Recognition of ribonuclease VapC2 by a designed nanobody

The target was ribonuclease VapC2 from the archaeon Methanocaldococcus jannaschii.

Target sequence: MRRLKMEENKIFFDSNILIYHLCGKVEAKKLIEKVENKEICGFINPIVISEVLFFYIRATTNKRHYDIKKHPEILKSLDLDIVFELFSIFQILDLNSEIVKISREIIKKYCLLPNDALICSTCKFYKINKICSFDDDFKRVDFLEIIEI

Starting nanobody (VHH) sequence: EVQLVESGGGLVKPGGSLRLSCAASGFDIEYNVMAWFRQAPGKEREFVSAIDVFGETNYADSVKGRFTISRDNAKNSLYLQMNSLRAEDTAVYYCAAAKMLGGDATNPSNYKYWGQGTLVTVSS

A model of the two together, with the target as the first chain:
């Protein structure tokens, strides 16, 4: 009897996992190394990217959103390499109009705020059934298995 | 302008309690590692406690079980509850905000912003 090939381990990564990694947490580092070594097929989308970038900018400039808007030139001196190198480890899934249409149903069915709904809708559209996240709100989503670290 | 302003220091008997507060302005503590350090006369500034962006806490061995760090993101304030105070806890206590997301929370060189300090005296 032939051994079945290892199941493709497709996991969508929420922004809080990438932020945990940027904070130097070994648990996230170990998992993300598996994505880098291609032991896991890791996915993110523009919602995750936007959330991670927003967090990174606030954390490294030590400025509130309002202050950055008043003095946008501070963005010119940012070192974005660490964050974009992190994104490059993952496969970046596009948002499209079908995902937006799906998100309308996802918001109402699972009572999710827009960013989480768009993340779930991306997973549904691309048929990804595993998400790595600290957000308990994804526990309400019956088509997703939460991968804990 | 970033500012950290400590308050709540004072004179207390051994075994007593104090609660220190640190009001932050000019940035949101929610996105930063925040810490308490202390400096006794004639000694180097030493790590007391830190809380990271996920709410995970770290304590110096000398204060574990007696001190509790916490924060209130809505009030943009950091706190240190100090119980079972001892004479060796006498020091100026400083609030600090880290330079970056990663790094050794116990190393004062990783902190960019510092308050002016609040004096805690534990004396009979």
């Amino acid at each position: 009897m032939r051994r079945l090939k290892m199941e493709e381990n497709k996991i969508f990564f929420d922004s809080n996992i990438l932020i945990y990694h940027l904070c130097g947490k070994v648990e996230a580092k170990k998992l993300i190394e598996k994505v880098e070594n291609k032991e896991i097929c890791g996915f993110i989308n523009p919602i995750v990217i936007s959330e991670v970038l927003f967090f990174y900018i606030r954390a490294t400039t030590n400025k509130r959103h309002y202050d950055i808007k008043k003095h946008p030139e501070i963005l010119k001196s940012l070192d974005l390499d660490i964050v974009f190198e992190l994104f490059s480890i993952f496969q970046i899934l596009d948002l499209n109009s079908e995902i937006v249409k799906i998100s309308r149903e996802i918001i109402k069915k699972y009572c999710l705020l827009p960013n989480d709904a768009l993340i779930c809708s991306t997973c549904k559209f691309y048929k990804i059934n595993k998400i790595c996240s600290f957000d308990d709100d994804f526990k309400r989503v019956d088509f997703l298995e939460i991968i804990e670290i | 302008e970033v500012q950290l302003v400590e308050s709540g220091g004072g004179l207390v008997k051994p075994g007593g309690s104090l609660r220190l507060s640190c009001a932050a302005s000019g940035f949101d503590i929610e996105y930063n590692v925040m810490a308490w350090f202390r400096q006794a006369p004639g000694k180097e500034r030493e790590f007391v406690s830190a809380i990271d962006v996920f709410g995970e806490t770290n304590y110096a061995d000398s204060v574990k079980g007696r001190f509790t760090i916490s924060r209130d993101n809505a009030k943009n304030s950091l706190y240190l509850q100090m119980n079972s105070l001892r004479a060796e806890d006498t020091a100026v206590y400083y609030c600090a905000a880290a330079k970056m997301l990663g790094g050794d929370a116990t190393n004062p060189s990783n902190y960019k912003y510092w308050g002016q300090g609040t004096l805690v005296t534990v004396s009979s």

The site comprised two largely helical stretches of the target, from Asn16 to Gly24 and from Phe54 to His65, the second including a polar loop of Asn62, Lys63 and Arg64. Residues are numbered sequentially along each chain, without an antibody numbering scheme. All structures and outcomes were computed, and none was measured experimentally. The starting design, for which no reliable binding orientation emerged, served as the first running best.

1. The first mutant, p.Gly102Met/p.Lys112Asn, changed two CDR3 residues whose contacts were unknown. It was predicted to impair binding, though with some doubt, and was set aside. The mutant had no settled position on the target either, so contacts could not explain the response to adding a hydrophobic side chain and removing a charge.

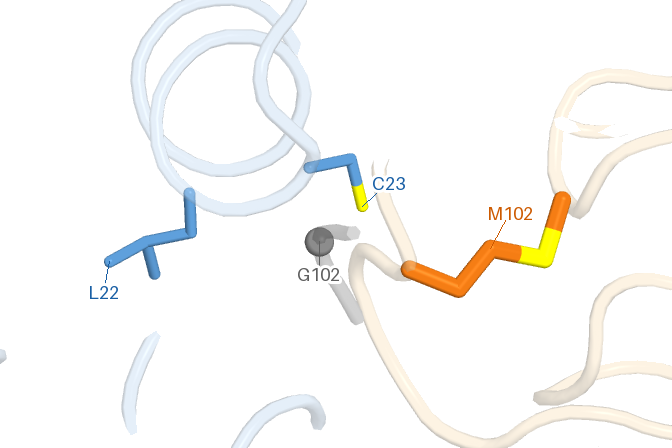
The p.Gly102Met edit is shown with target Leu22 and Cys23, with the old residue in gray, the new in orange and the target's residues in blue. The close-ups each come from a single predicted structure, whose polar contacts are dashed; only those that persist from model to model count as bonds in the text.

2. In CDR1, p.Phe27Thr/p.Tyr31Trp removed one aromatic ring and enlarged another, neither with known partners. Predicted binding was impaired, and the starting design stayed. The nanobody still could not be placed reliably, and the effects of the two edits could not be separated.

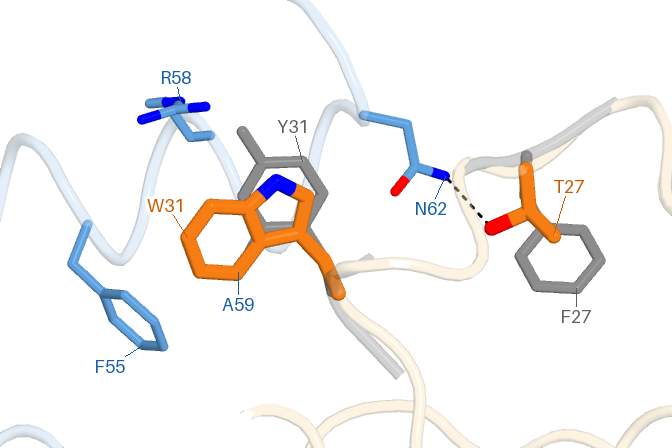
The p.Phe27Thr/p.Tyr31Trp edits are shown with target Phe55, Arg58, Ala59 and Asn62, the old binder superimposed on the new pose.

3. The mutant p.Tyr31Phe/p.Gly102Ala removed a hydroxyl from CDR1 and added a methyl to CDR3, again where contacts were undefined. The prediction was that it probably impaired binding, and it was dropped. No dependable arrangement emerged to suggest why.

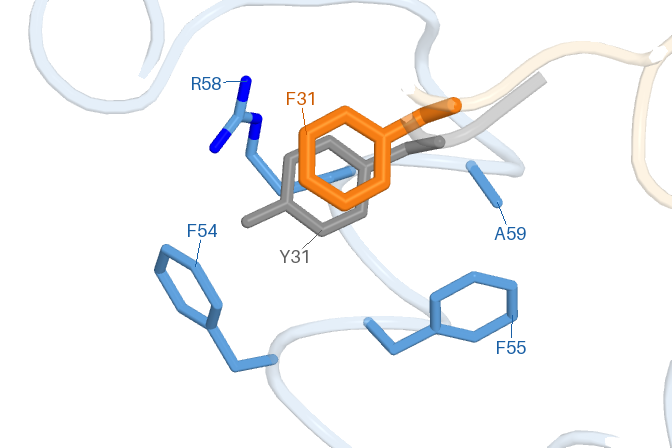
The p.Tyr31Phe edit is shown with target Phe54, Phe55, Arg58 and Ala59.

4. With p.Glu56Gly/p.Leu101Gly, CDR2 lost an acidic side chain and CDR3 a hydrophobic one, neither with assigned contacts. The pair was predicted to improve binding and became the running best. The nanobody now took a defined position, in which its Gly101 formed a backbone-to-backbone hydrogen bond with target Leu22, while Gly56 made no lasting contact. Glycine may have let CDR3 bend close enough to pair backbones, although neither edit was tested alone.

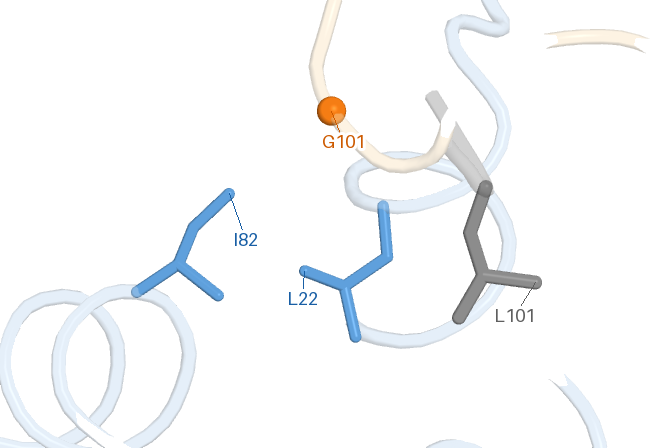
The p.Leu101Gly edit is shown with target Leu22 and Ile82, the old binder superimposed on the new pose.

5. The mutant p.Val33Thr/p.Gly102Leu altered a CDR1 valine that rested on target Cys23 and a CDR3 glycine that grazed target Leu22 and Gly24. Modelled binding was impaired, and neither edit was kept. Thr33 had no stable contact, while Leu102 made a backbone hydrogen bond with Cys23. The nanobody shifted, bringing its Asp52 against target Lys25 and its Val53 against target Tyr20, but pulling its Met100 off target Phe55. The new contacts apparently did not repay the lost hydrophobic packing.

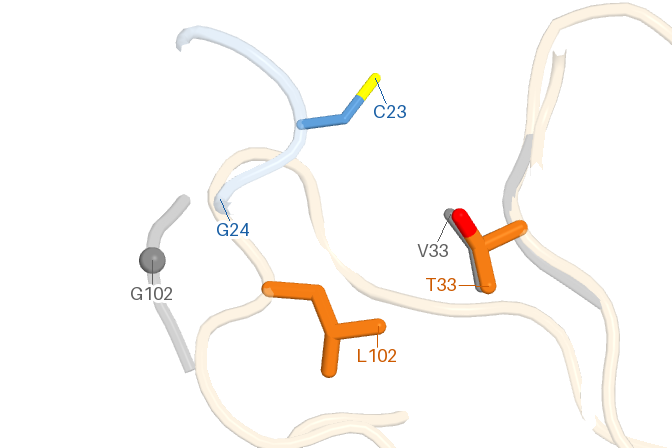
The p.Val33Thr/p.Gly102Leu edits are shown with target Cys23 and Gly24, the old binder superimposed on the new pose.

6. Next came p.Tyr31Asp/p.Gly103Tyr. Binder Tyr31 had lain against target Phe55, Arg58 and Ala59 and hydrogen-bonded to Arg58, while Gly103 in CDR3 had brushed target Gly24. The edits were predicted to impair binding greatly and were discarded. The defined orientation disappeared. Replacing a ring with a short, charged group may have undone the packing, or the new tyrosine may have crowded CDR3.

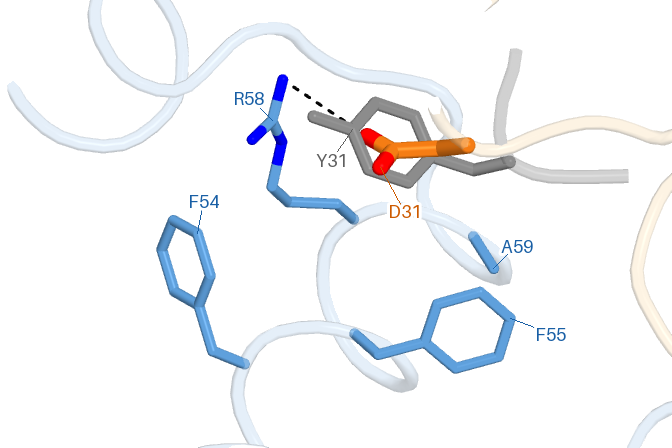
The p.Tyr31Asp edit is shown with target Phe54, Phe55, Arg58 and Ala59.

7. Within CDR3, p.Met100Leu/p.Gly102Leu replaced a methionine lying on target Leu22 and Phe55 and the glycine beside target Leu22 and Gly24. The computed result was impaired binding, so the running best stood. Again the nanobody had no reliable placement. The loop may have lacked room for a side chain at 102, but this pair alone could not establish that.

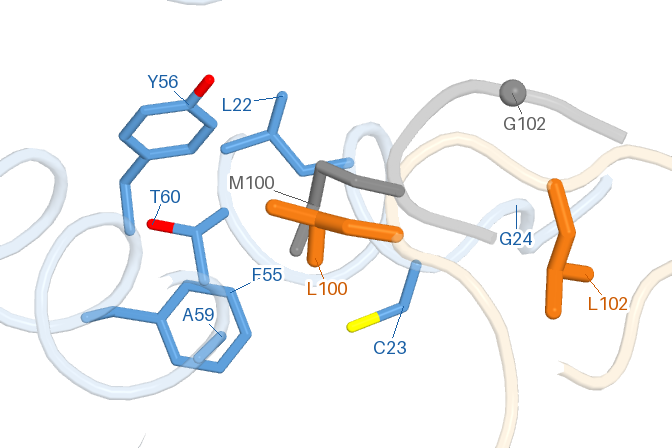
The p.Met100Leu/p.Gly102Leu edits are shown with target Leu22, Cys23, Gly24, Phe55, Tyr56, Ala59 and Thr60.

8. The single edit p.Asn32Lys lengthened a CDR1 residue that only just reached target Ala59. Predicted binding improved, and this mutant became the running best. Lys32 hydrogen-bonded to the backbone of Ala59 and to target Asn62. Binder Val2, in the framework, also settled against Asn62, and binder Asp28 against target Arg64. A larger polar side chain probably suited the end of this helix, where backbone carbonyls tend to be exposed, and helped seat the nanobody against the adjoining loop.

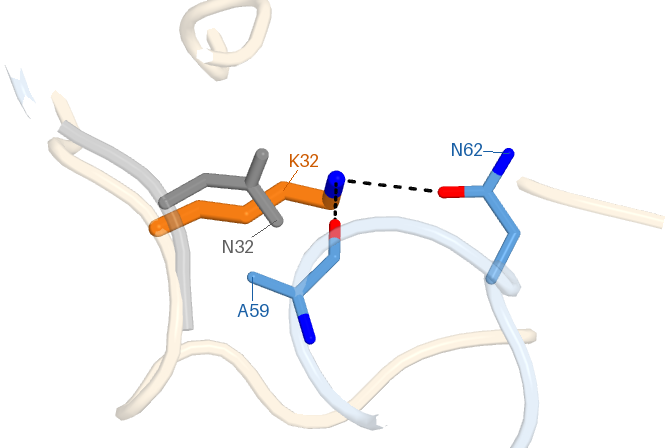
The p.Asn32Lys edit is shown with target Ala59 and Asn62.

9. In p.Tyr31Leu, an aliphatic side chain replaced the CDR1 ring that covered target Phe55, Arg58 and Ala59. This was predicted to impair binding, and tyrosine was retained. Leucine touched the same three residues, and binder Phe54 gained contact with target Phe134, but the salt bridge from binder Asp28 to Arg58 was lost. The flat ring may have held the arginine in position for that bridge.

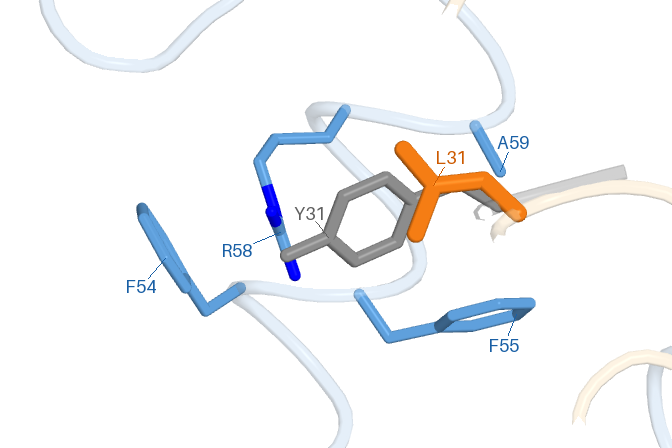
The p.Tyr31Leu edit is shown with target Phe54, Phe55, Arg58 and Ala59.

10. The mutant p.Lys32His/p.Ala105Pro changed the lysine bonded to target Ala59 and Asn62, together with a CDR3 alanine that had no regular partner. Binding was impaired in the model, and the pair was rejected. His32 leaned on Ala59 and still bonded to Asn62, while Pro105 made no lasting contact. Binder Val2, Asp28 and Val53 lost their packing against target Asn62, Arg64 and Cys23, respectively. Either histidine's shorter reach or proline's constraint on CDR3 could have loosened the fit.

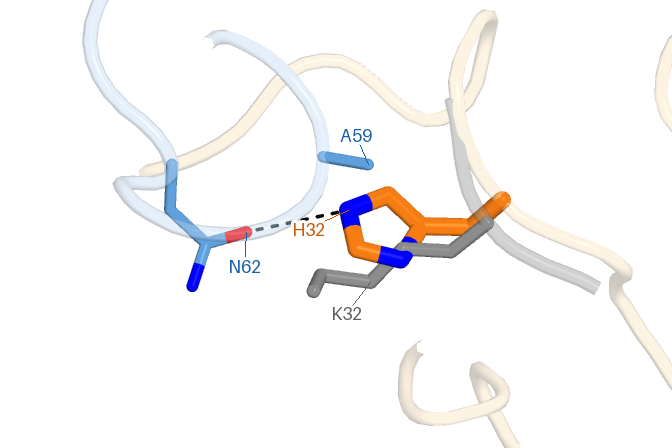
The p.Lys32His edit is shown with target Ala59 and Asn62.

11. In the binder's CDR2, p.Phe54Met replaced a ring nestled against target Asn16, Ile19 and Tyr20. A large impairment of binding was predicted, and phenylalanine stayed. Methionine reached the same residues, and binder Val53 gained contact with Tyr20. Across the site, however, binder Val2 and Lys32 let go of target Asn62, and Asp28 stopped packing against target Arg64. The rigid ring probably set the angle of the whole nanobody in a way that a flexible chain could not.

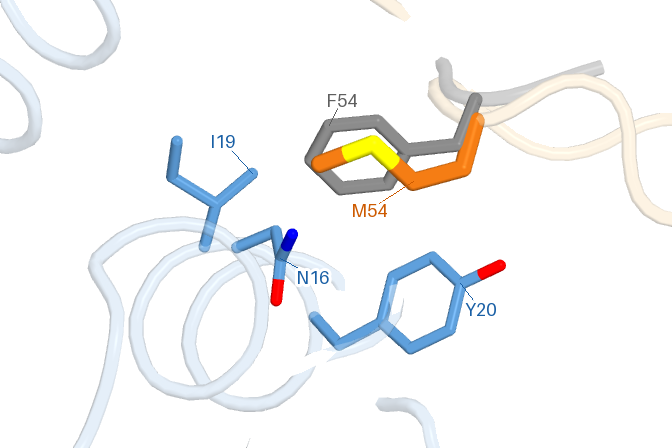
The binder's p.Phe54Met edit is shown with target Asn16, Ile19 and Tyr20.

12. Taken alone, p.Met100Leu changed a CDR3 residue that by now contacted target Leu22, Phe55, Tyr56, Ala59 and Thr60. Predicted binding was essentially unchanged, and the running best remained. Leucine kept the first three partners, while binder Tyr31 lost contact with Ala59. This largely hydrophobic patch seemed to accept either nonpolar side chain.

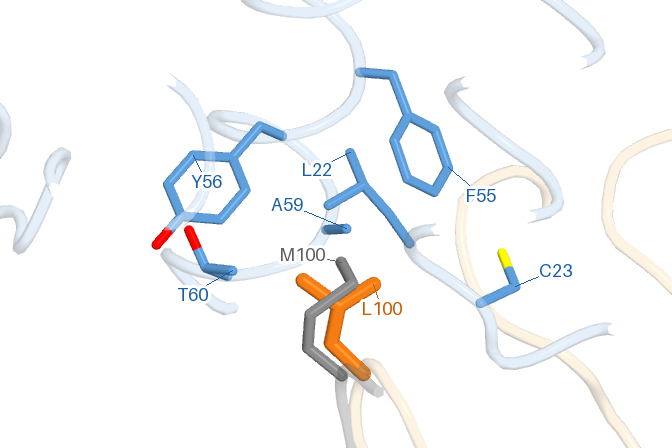
The p.Met100Leu edit is shown with target Leu22, Cys23, Phe55, Tyr56, Ala59 and Thr60.

13. The mutant p.Gly102Leu added a side chain where CDR3 lightly touched target Cys23. It was predicted to impair binding severely and was not kept. Leu102 packed against target Leu22, and binder Val33 and Asp52 met target Cys23 and Lys25. Meanwhile binder Val2, Asp28 and Tyr31 lost packing against target Asn62, Arg64 and Ala59. Bulk at 102 seemingly tipped the nanobody toward one side of the site at the other's expense, consistent with the poorer predictions for the earlier mutants that replaced this glycine.

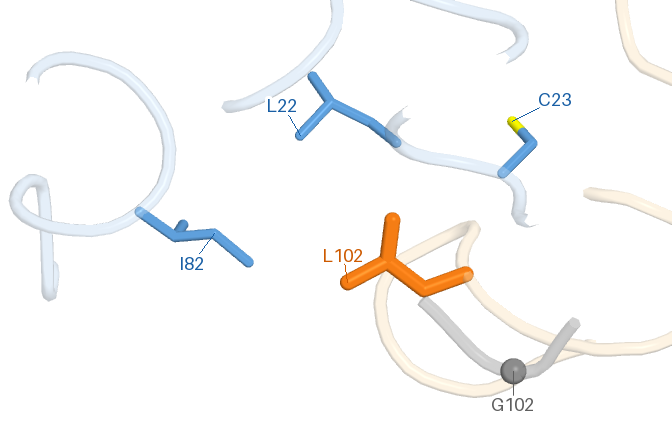
The p.Gly102Leu edit is shown with target Leu22, Cys23 and Ile82.

14. With p.Lys32Val, a short, branched hydrocarbon replaced the CDR1 lysine that bonded to target Ala59 and Asn62. Computed binding was greatly impaired, so lysine was retained. Val32 found no steady partner, binder Val2 and Phe27 left Asn62, and Asp28 lost its salt bridge to target Arg58. New hydrogen bonds joined binder Gly26 and Asp28 to target Asn62 and Lys63, and binder Val33 met target Cys23, but these did not compensate. Valine probably lacked both the reach and the polarity for this helix end.

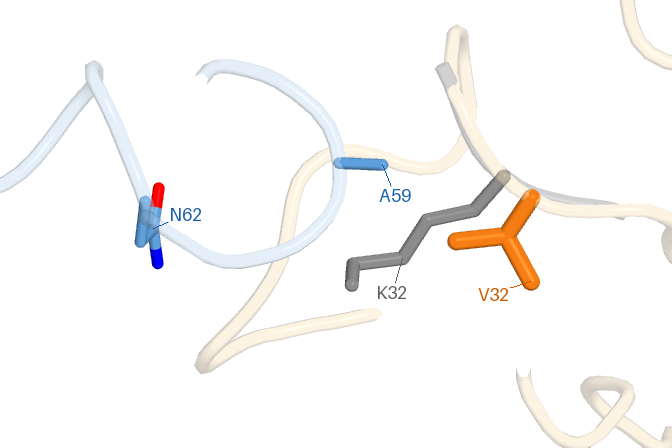
The p.Lys32Val edit is shown with target Ala59 and Asn62.

15. The CDR3 mutant p.Lys99Gly/p.Met100Leu removed a lysine with no persistent contact and replaced the methionine lying on target Leu22, Phe55, Tyr56, Ala59 and Thr60. It was predicted to improve binding slightly and became the running best. Leu100 kept all those partners except Leu22, and binder Asp28 gained a hydrogen bond to the backbone of target His65. Because leucine alone had been neutral, the gain pointed to Gly99, by itself or together with Leu100. Having no stable contact of its own, the glycine may have acted by relaxing the loop.

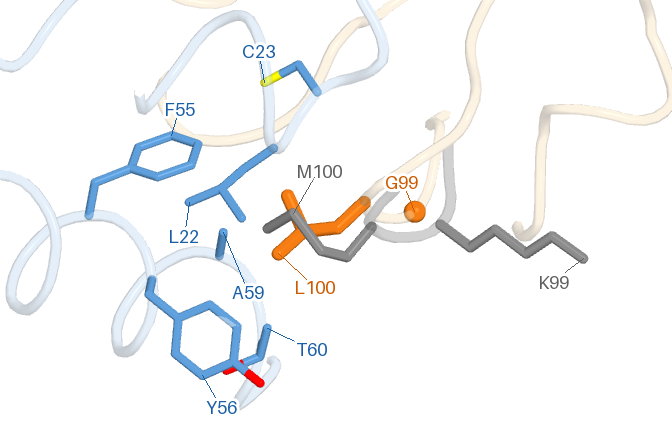
The p.Lys99Gly/p.Met100Leu edits are shown with target Leu22, Cys23, Phe55, Tyr56, Ala59 and Thr60.

16. The edit p.Lys32His, now on its own, again replaced the lysine bonded to target Ala59 and Asn62. It left predicted binding about the same and was not adopted. His32 merely grazed Ala59, and binder Asp28 lost its bond to target His65. Binder Tyr31 and framework Asn76 also parted from target Phe54 and Arg64. These losses did not explain the neutral result, which suggested that lysine's particular hydrogen bonds were dispensable in this background.

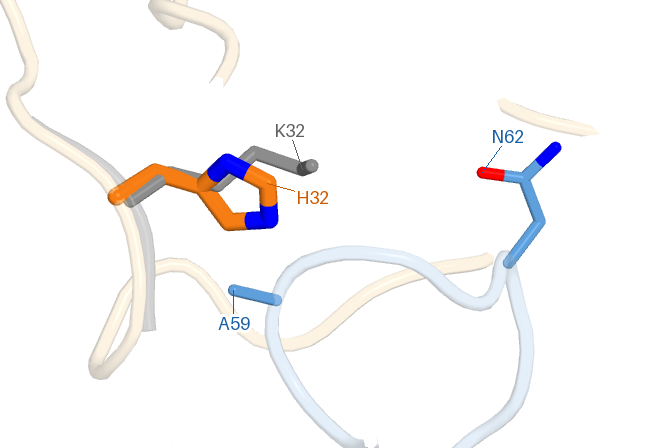
The p.Lys32His edit is shown with target Ala59 and Asn62.

The overall best was mutant 15, which carried p.Asn32Lys/p.Glu56Gly/p.Lys99Gly/p.Met100Leu/p.Leu101Gly. It was predicted to bind far better than the starting design, with moderate confidence in the modelled interface.

Final sequence: EVQLVESGGGLVKPGGSLRLSCAASGFDIEYKVMAWFRQAPGKEREFVSAIDVFGGTNYADSVKGRFTISRDNAKNSLYLQMNSLRAEDTAVYYCAAAGLGGGDATNPSNYKYWGQGTLVTVSS

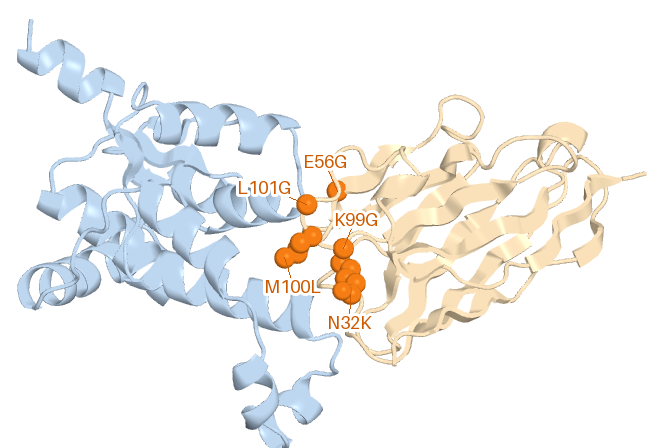
The whole final complex is shown with the target in pale blue, the binder in pale orange and the side chains that differ from the start as orange spheres.

The predictions favored a binder that held both sides of the site at once. Two aromatic residues anchored it: binder Phe54 on target Asn16, Ile19 and Tyr20, and binder Tyr31 on target Phe54, Phe55, Arg58 and Ala59. Leucine or methionine at binder position 100 covered the patch around target Phe55 and Tyr56. A glycine-rich CDR3 lay close to the target, with Gly101 and Gly103 bonding to the backbone of target Leu22 and Cys23.

At the polar edge, the predictions favored a sizeable polar residue at binder position 32, either lysine or, in the final background, histidine. Binder Asp28 formed salt bridges with target Arg58 and Arg64, and binder Val2, Phe27 and Tyr113 gathered around target Asn62, although none of these was edited alone. The changes to avoid, as judged by predicted binding, were bulk at binder position 102, a short hydrophobic residue at 32, and loss of the ring at 31 or 54, even when the replacement touched the same target residues.